# Mutating a helical minibinder against a PliI/PliC-like lysozyme inhibitor

The starting design was an 86-residue helical minibinder, modelled with its first two helices lying across strands and loops of the target, a PliI/PliC-like inhibitor of I-type lysozyme. All structures and outcomes here came from computational prediction, and none was measured at the bench.

Target sequence: MLKRLCLMLACLPLFSHAGETRFVQQLPLPDNHSIIQVAEGDNEPRSIGSYSIRLYGGSNPNFPFDDFLAGQIYPRDGSVERVLNTDADGDGIGEVVVVMRSAGSGGYLNVDLFSWQHQQLKRILRLTDLPPKADPLAEVKRMIRKR

Starting binder: QSEEERLFLAKVLFFRGESERKKERYKKALKEAKEKGKSVEELIEKARKSLESQYKKIMKIYKDEEKLRKVLKEQRKKFLEFLDSQ

Here is the predicted structure of the unmutated complex.
Amino acid sequence: MLKRLCLMLACLPLFSHAGETRFVQQLPLPDNHSIIQVAEGDNEPRSIGSYSIRLYGGSNPNFPFDDFLAGQIYPRDGSVERVLNTDADGDGIGEVVVVMRSAGSGGYLNVDLFSWQHQQLKRILRLTDLPPKADPLAEVKRMIRKR
Amino acid sequence: QSEEERLFLAKVLFFRGESERKKERYKKALKEAKEKGKSVEELIEKARKSLESQYKKIMKIYKDEEKLRKVLKEQRKKFLEFLDSQ
Repeated sequence: MLKRLCLMLACLPLFSHAGETRFVQQLPLPDNHSIIQVAEGDNEPRSIGSYSIRLYGGSNPNFPFDDFLAGQIYPRDGSVERVLNTDADGDGIGEVVVVMRSAGSGGYLNVDLFSWQHQQLKRILRLTDLPPKADPLAEVKRMIRKR
Repeated sequence: QSEEERLFLAKVLFFRGESERKKERYKKALKEAKEKGKSVEELIEKARKSLESQYKKIMKIYKDEEKLRKVLKEQRKKFLEFLDSQ
């Protein structure tokens, strides 16, 4: 009787906490075949850790992750909140934006901007400690257009 | 634990997880091929070529990280052993 009750109670609380998941998103790119994957590291705290960004060529739809072209693993301050395509400087050349939110009460934003041209992946801009309500796309566009 | 040490561990765990996910995808494909009475040799060779191409690029990216490269070589070896056992 006691073992049955403990098992029932343990199962219910575990389901309540399983709602938070590691960020993983695949983002099709505008060239109609490339794929970006952004993933938080496995089994890391929500507040600090790592993220990966990886570029795949998309050459085999049955094994889309077999065509690795480039990738990096970066430190993460906060949780990855969004990954977006953008044309940050308005010239028709696209970029990928990774938006992270700090865990502190200030909720500051950290933003990484990547070029994915020529089958390479290069971080071209990093904005840190943006105000919590800043528009990350507007901030990225402003900074890249100054260059 | 410094940021450098934390990032090293994160890289080790990331690549271990990627290797396990790749292994699981090929296990599923191999099981399906066997159930349909199809040859598995082409699929095993595809996995081997994909692994070689992927690790060539990864080792170039981390050319200056000797400890990480040692871990990655061991992970590659274990994946090849998995393929050889199929």

On binder helix 1, Glu3 and Leu7 rested on target Pro75, while Lys11, Phe14 and Phe15 gathered around target Ile73. Binder Glu18, Arg21 and Lys22 formed salt bridges with target Arg54, Asp42 and Asp66, respectively. Further along, binder Arg25 lay against target Phe65, and binder Tyr26 hydrogen-bonded to target Asp66. Helix 2 reached target Phe63 and Asp66, and covered target Phe68 with Gln54, Lys57, Ile58 and Ile61.

Each variant was compared with the best design so far, called the parent sequence. All mutations were in the binder.

## 1. Lys22Asp and Lys57Phe

Lys22Asp with Lys57Phe came out far behind the starting design, and the prediction gave no reliable pose. Binder Lys22 had paired with target Asp66, which an aspartate would probably repel. Binder Lys57 had lain along target Phe68 and Leu69 and hydrogen-bonded to the Phe68 backbone, a bond that a phenyl ring cannot supply.

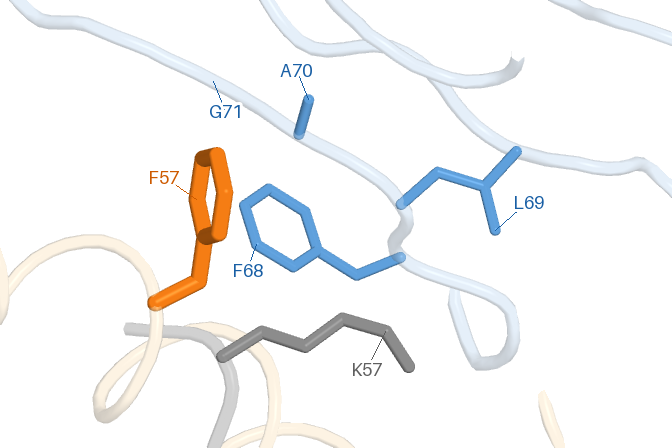
Lys57Phe is laid onto the parent pose near target Phe68 and Leu69, with the old side chain gray, the new one orange and target residues blue. Each close-up shows one of several predicted models, with close polar atoms joined by dashes; some don't hold up in repeat predictions, and the text doesn't count them.

## 2. Arg6Met, Lys57Phe and Ile61Gln

The predicted effect of Arg6Met, Lys57Phe and Ile61Gln was strongly negative, leaving the binder's placement uncertain. Binder Arg6 had only grazed target Ile48, but the other two residues had both contacted target Phe68. Lys57Phe had now appeared in two poor variants, which cast suspicion on it without isolating it.

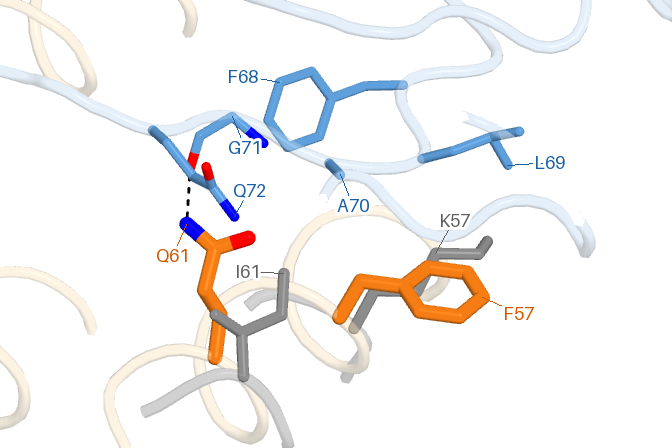
Lys57Phe and Ile61Gln are shown with target Phe68 through Gln72.

## 3. Leu7Glu, Glu18Arg and Ser50Lys

Combining Leu7Glu, Glu18Arg and Ser50Lys gave a design far inferior by the score, with no dependable pose. Glu18Arg replaced the salt-bridge partner of target Arg54 with a like charge, a plausible cost. Leu7Glu put a charge where leucine had met target Pro75, and Ser50Lys removed a hydroxyl that had bonded to target Asp66.

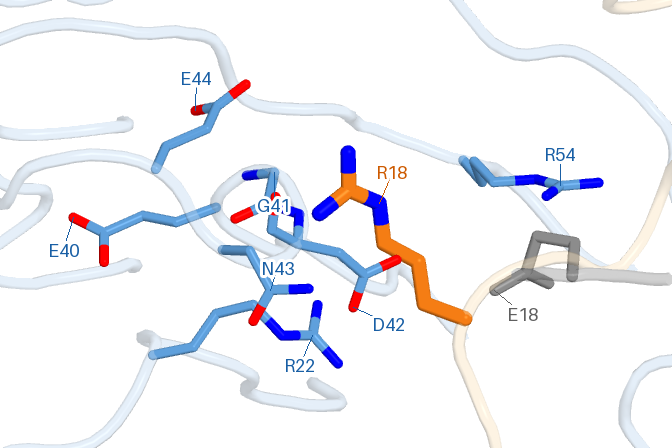
Glu18Arg is placed on the parent pose near target Arg22, Asp42 and Arg54.

## 4. Phe14His and Lys22Gln

Phe14His and Lys22Gln came out far ahead in the prediction, and this variant became the parent sequence. Binder Phe14 had leaned on target Ser52, Arg54 and Ile73. Histidine kept the Ser52 and Ile73 contacts, added target Glu40, Gly41, Ser50 and Tyr51, and hydrogen-bonded to both serines. A ring with polar nitrogens seemed to suit this hydroxyl-bearing patch.

Binder Gln22 replaced the salt bridge with hydrogen bonds to target Asp66 and the Phe65 backbone. Meanwhile, binder Glu18 exchanged its salt bridge for hydrogen bonds to target Gln37 and Tyr56, and binder Leu7 and Phe15 lost their contacts. The gain could not be divided between the two mutations.

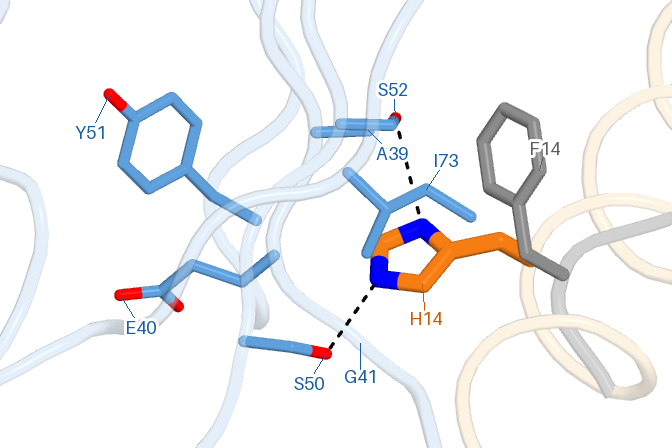
Phe14His is shown among target Glu40, Gly41, Ser50, Tyr51, Ser52 and Ile73.

## 5. Arg25Gln, Lys46Arg and Tyr62Leu

With Arg25Gln, Lys46Arg and Tyr62Leu, the predicted effect was negative. Binder Arg25 had bonded to target Gln37 and lain against Phe65. The shorter glutamine bonded instead to target Asp66 and the Phe65 backbone, while binder Gln22 lost those same bonds, suggesting competition for partners. Binder Arg46 stayed on target Phe63 but lacked the lysine's salt bridge to Asp66, and binder Leu62 lost a faint contact with target Ile73.

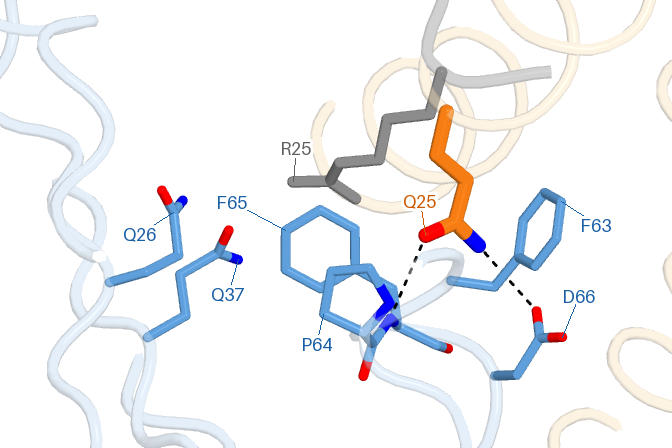
Arg25Gln is shown with target Gln37, Phe63, Phe65 and Asp66.

## 6. Ala10Ser, Leu13Phe and Ile58Lys

Ala10Ser, Leu13Phe and Ile58Lys together fell far behind the parent sequence and could not be placed reliably. Binder Ala10 and Leu13 had only skimmed the target around Asp42 to Glu44. Binder Ile58 had sat on target Phe68, so trading that hydrophobic contact for a charged side chain was one likely cost.

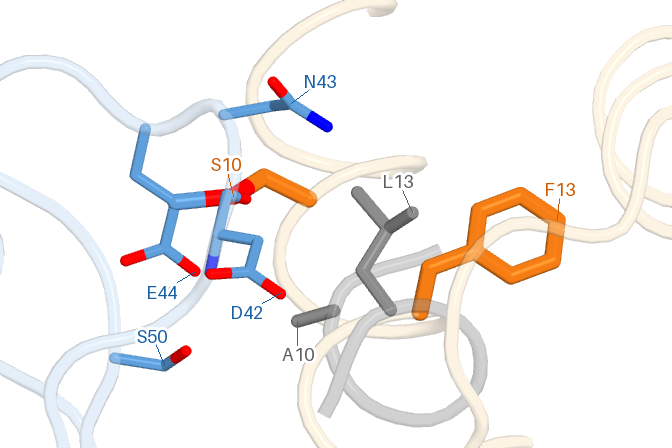
Ala10Ser and Leu13Phe are shown near target Asp42, Asn43, Glu44 and Ser50.

## 7. Lys11Tyr, His14Lys and Gln22His

The variant carrying Lys11Tyr, His14Lys and Gln22His was much inferior by the score, and its pose was unresolved. A flexible lysine probably could not reproduce the fit of binder His14 between the target serines. The other mutations disturbed binder Lys11 on target Ile73 and binder Gln22 at target Phe65 and Asp66.

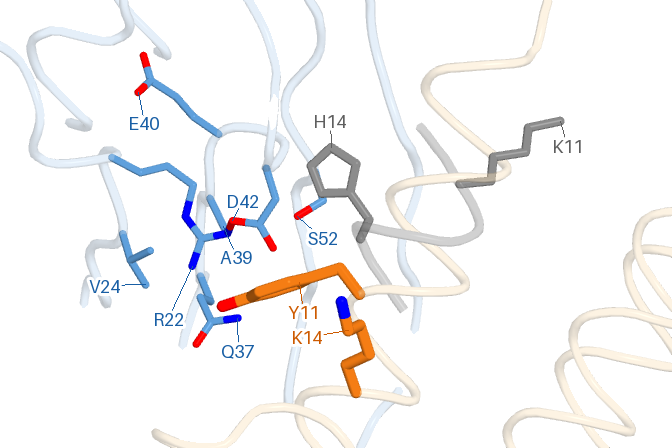
His14Lys and Lys11Tyr are overlaid on the parent pose, with target Ala39, Glu40, Asp42 and Ser52 drawn.

## 8. His14Val and Arg21Glu

His14Val plus Arg21Glu had a large negative predicted effect, and no trustworthy pose emerged. Valine offered neither the ring nor the hydrogen bonds of binder His14. Binder Arg21 had touched target Val24 in the parent sequence and paired with Asp42 in the starting design, so a glutamate there may have met repulsion.

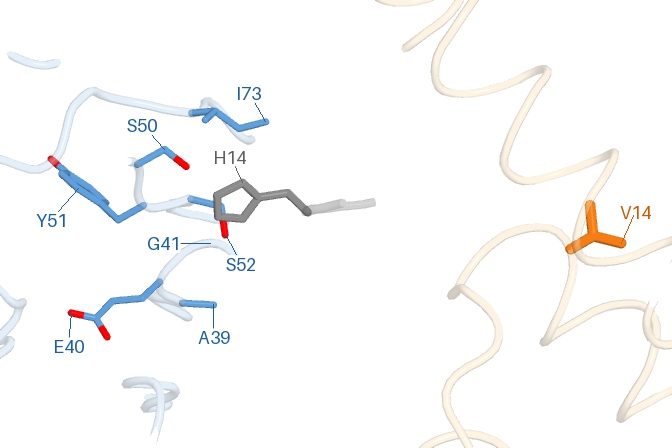
His14Val is laid onto the parent pose beside target Ser50, Tyr51, Ser52 and Ile73.

## 9. Lys11Arg and Glu18Asp

Lys11Arg and Glu18Asp came out behind in the prediction. Binder Arg11 still rested on target Ile73. Binder Asp18, one carbon shorter than glutamate, formed a salt bridge with target Arg54 in place of hydrogen bonds to Gln37 and Tyr56. Binder Gln22 also lost its bond to the target Phe65 backbone. Other contacts were gained, so the net loss had no clear explanation.

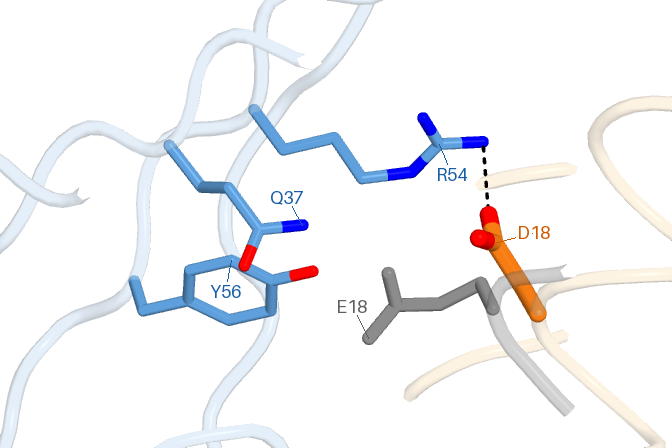
Glu18Asp is shown with target Gln37, Arg54 and Tyr56.

## 10. Ala10Thr, His14Tyr and Gln54Ile

By the score, Ala10Thr, His14Tyr and Gln54Ile were far inferior, with no settled pose. Tyrosine kept a ring at binder position 14, but its greater length may have spoiled the fit against the target serines. The other mutations put branched side chains near target Glu44 and Phe68, respectively, and could also have contributed.

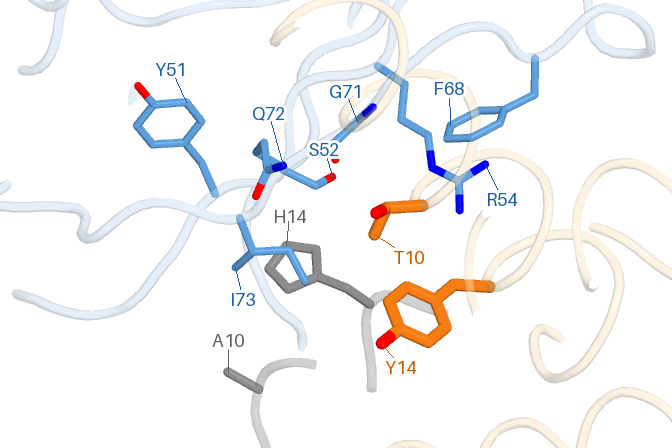
His14Tyr and Ala10Thr are placed on the parent pose, with target Tyr51, Ser52, Arg54 and Ile73 drawn.

## 11. Gln54Lys, Ile61Glu and Arg76Lys

The predicted effect of Gln54Lys, Ile61Glu and Arg76Lys was positive, and all three entered the parent sequence. Binder Lys54 lay against target Phe68 as glutamine had, presumably through its aliphatic stem. Binder Glu61 left Phe68 and only brushed target Gly71 and Gln72. Position 76, on binder helix 3, made no lasting contact before or after.

Elsewhere, binder Leu7, Phe15 and Arg21 regained target Pro75, Ile73 and Asp42, respectively. Binder His14 lost its bond to target Ser52, and binder Glu18 lost both its hydrogen bonds. A small reseating of helix 1 may have helped, but the mutated residues' own contacts did not explain the gain.

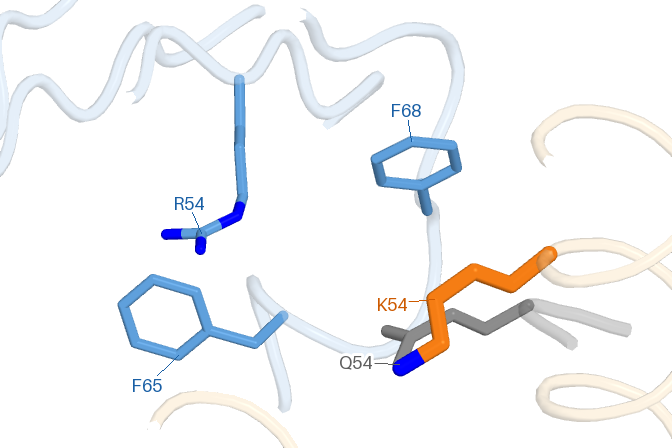
Gln54Lys is shown with target Arg54, Phe65 and Phe68.

## 12. Phe15Ala and Tyr62Phe

Phe15Ala with Tyr62Phe landed far behind in the prediction, and the pose shifted. Binder Phe15 had covered target Ile73, whereas alanine only grazed target Arg54. Binder Phe62 lost the tyrosine's light contacts with target Gly71 to Ile73. Several helix 1 hydrogen bonds returned, but apparently could not offset the lost packing, which included binder Leu7 on target Pro75.

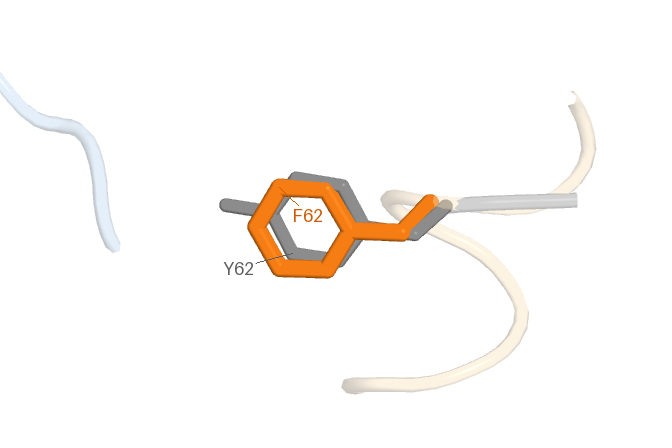
Tyr62Phe is shown with the old binder laid onto the new pose and no target residue near enough to draw.

## 13. Lys11Leu, Glu18Leu and Lys57His

Lys11Leu, Glu18Leu and Lys57His had a strongly negative predicted effect and left the pose undetermined. Leucine might have suited target Ile73 at binder position 11, but at position 18 it removed the acid beside target Arg54. Histidine was probably too short to copy the bond from binder Lys57 to the target Phe68 backbone.

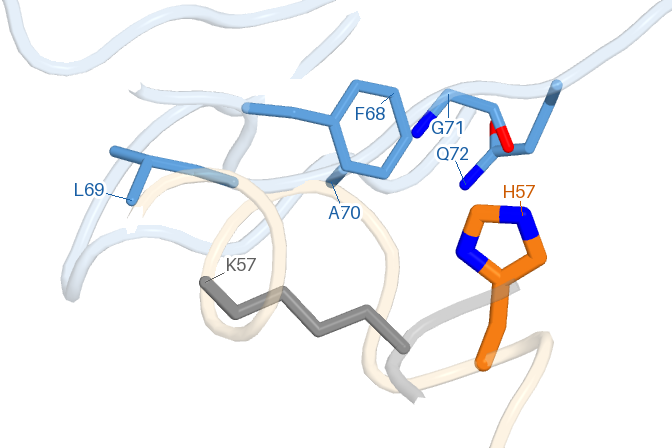
Lys57His is overlaid on the parent pose near target Phe68 through Gln72.

## 14. Leu7Glu, Tyr26Trp and Ile58Arg

The design with Leu7Glu, Tyr26Trp and Ile58Arg was far inferior by the score and shifted on the target. Binder Glu7 kept target Pro75, added Tyr74 and formed a salt bridge with Arg123. However, binder Trp26 and Arg58 lost target Asp66 and Phe68, respectively, and binder Glu18, Gln22 and Arg25 lost contacts too. One peripheral salt bridge seemed a poor exchange for the middle of the interface.

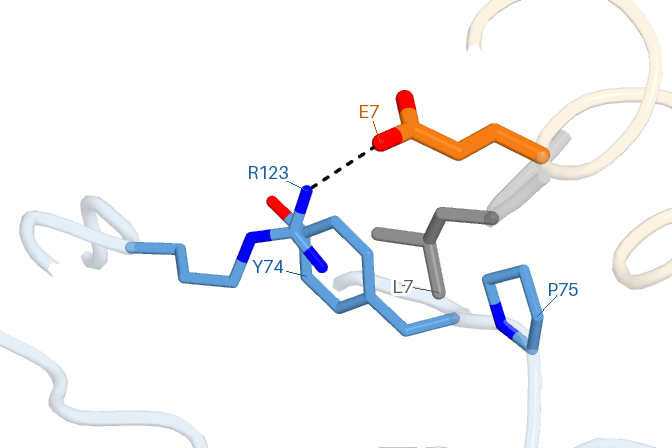
Leu7Glu is shown near target Tyr74, Pro75 and Arg123, with the old binder laid onto the new pose.

## 15. Ser50Ala and Lys54Ala

Ser50Ala and Lys54Ala came out about level in the prediction, so the parent sequence was kept. Binder Ala50 lost the serine's bond to the target Asp66 backbone but still touched that residue, and binder Ala54 still met target Phe68. Close approach apparently mattered more here than the hydroxyl or the charge.

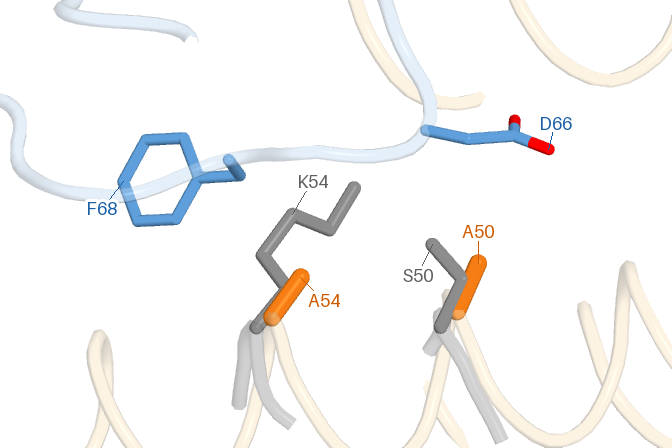
Ser50Ala and Lys54Ala are shown beside target Asp66 and Phe68.

## 16. Phe15Ala, Glu18Gly and Lys57Arg

Phe15Ala, Glu18Gly and Lys57Arg put the design far behind in the prediction, without a credible pose. The first two stripped away side chains that had covered target Ile73 and Arg54, and glycine may also have loosened helix 1. Arginine preserved the charge near target Phe68, but its own effect could not be separated.

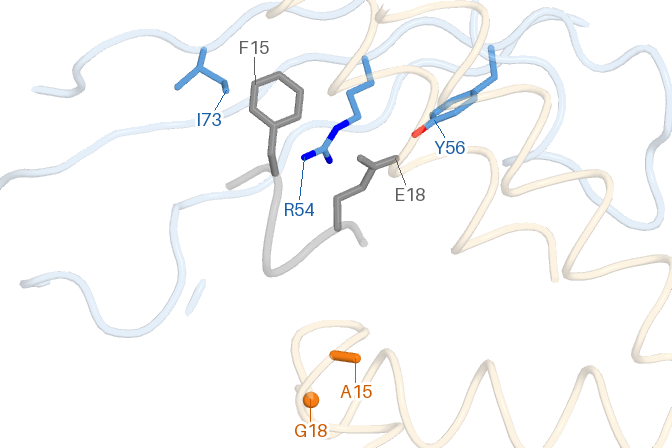
Glu18Gly and Phe15Ala are laid onto the parent pose near target Arg54, Tyr56 and Ile73.

## 17. Gln22Leu and Lys57Tyr

For Gln22Leu with Lys57Tyr, the predicted effect was strongly negative and the binder adopted a different pose. Binder Leu22 could not hydrogen-bond to target Asp66 and made no lasting contact. Binder Tyr57 left target Phe68 and Leu69 for Arg54, Gly71 and Ile73, bonding to the Gln72 backbone. Losing both original hydrogen bonds may have freed the binder to move.

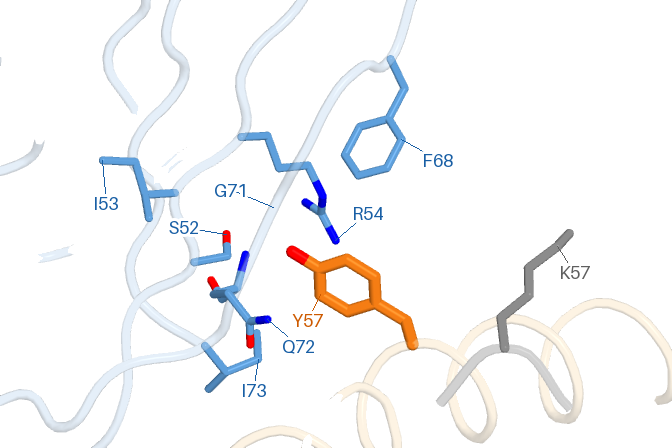
Lys57Tyr is shown near target Arg54, Gly71, Gln72 and Ile73, with the old binder laid onto the new pose.

## 18. Lys11Leu and Tyr26Asp

Lys11Leu and Tyr26Asp proved much inferior by the score, and the placement was unreliable. Binder Tyr26 had lain against target Asp66 and hydrogen-bonded to it, so aspartate probably turned a favorable pairing into repulsion. Binder Leu11, replacing the lysine on target Ile73, may have added to the loss.

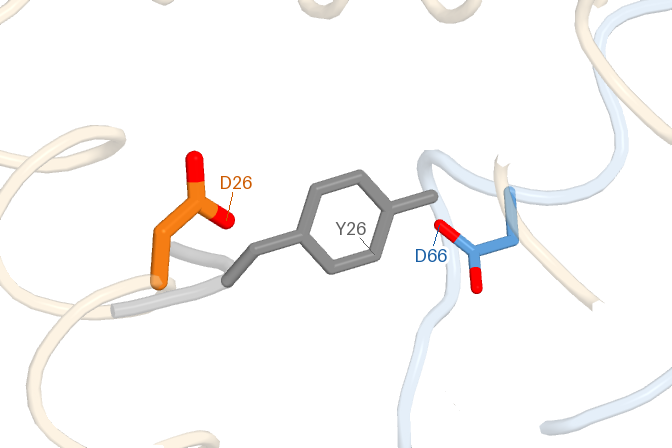
Tyr26Asp is placed on the parent pose beside target Asp66.

## 19. Gln22Arg and Ile58Tyr

Gln22Arg and Ile58Tyr came out far behind, with no convincing predicted pose. Arginine could in principle pair with target Asp66, which binder Gln22 had hydrogen-bonded, and tyrosine could stack on target Phe68, which binder Ile58 had touched. Both were larger than the residues they replaced, so crowding was a possible cause.

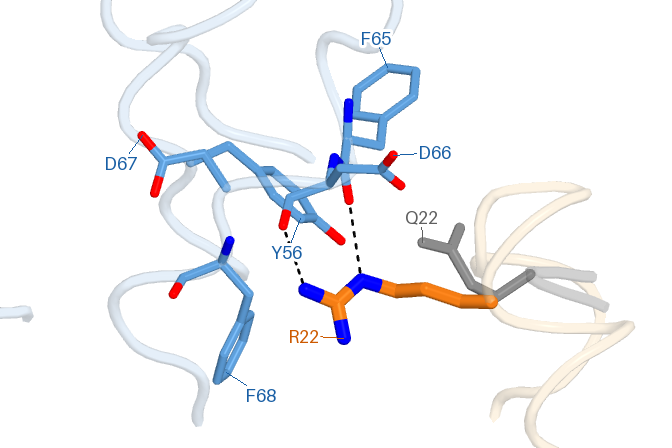
Gln22Arg is shown with target Tyr56, Phe65, Asp66 and Phe68.

## The resulting design

Variant 11 was the best overall, carrying Phe14His, Lys22Gln, Gln54Lys, Ile61Glu and Arg76Lys. It came out far ahead of the starting design, with a confidently predicted interface.

Final binder: QSEEERLFLAKVLHFRGESERQKERYKKALKEAKEKGKSVEELIEKARKSLESKYKKIMKEYKDEEKLRKVLKEQKKKFLEFLDSQ

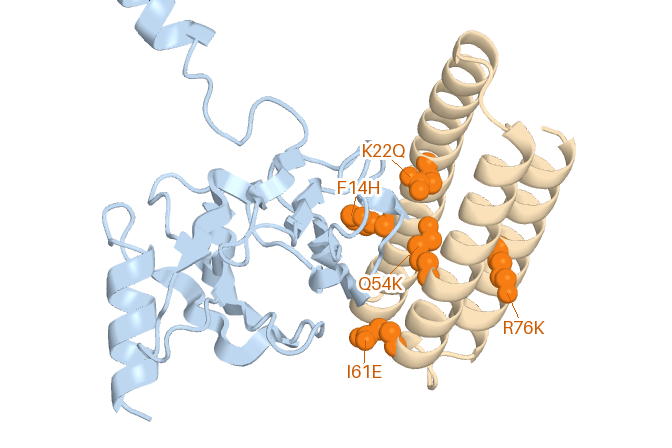
The final complex shows the target in pale blue and the binder in pale orange, with side chains that differ from the start as orange spheres.

## What this target wants from a binder

Because every variant combined mutations, each preference for a single position remained an inference. On binder helix 1, the predictions favored a compact polar ring, histidine, at position 14 against target Ser50, Ser52 and Ile73. They also favored keeping Leu7 on target Pro75, Lys11 and Phe15 around target Ile73, Glu18 beside target Arg54, and Arg21 near target Asp42.

Around target Asp66, the predictions favored neutral hydrogen-bond donors, binder Gln22 and Tyr26, with binder Arg25 against target Phe65. At target Phe68 they favored binder Ile58 for hydrophobic packing and binder Lys57 for reaching the backbone. Binder positions 50 and 54 tolerated alanine, and position 61 did not need to be hydrophobic.

The predictions disfavored variants that put acids near target Asp66, removed the ring at binder position 15, placed charged or bulkier residues at position 58, or replaced binder His14, Glu18 or Lys57. New salt bridges did not rescue designs that gave up established contacts.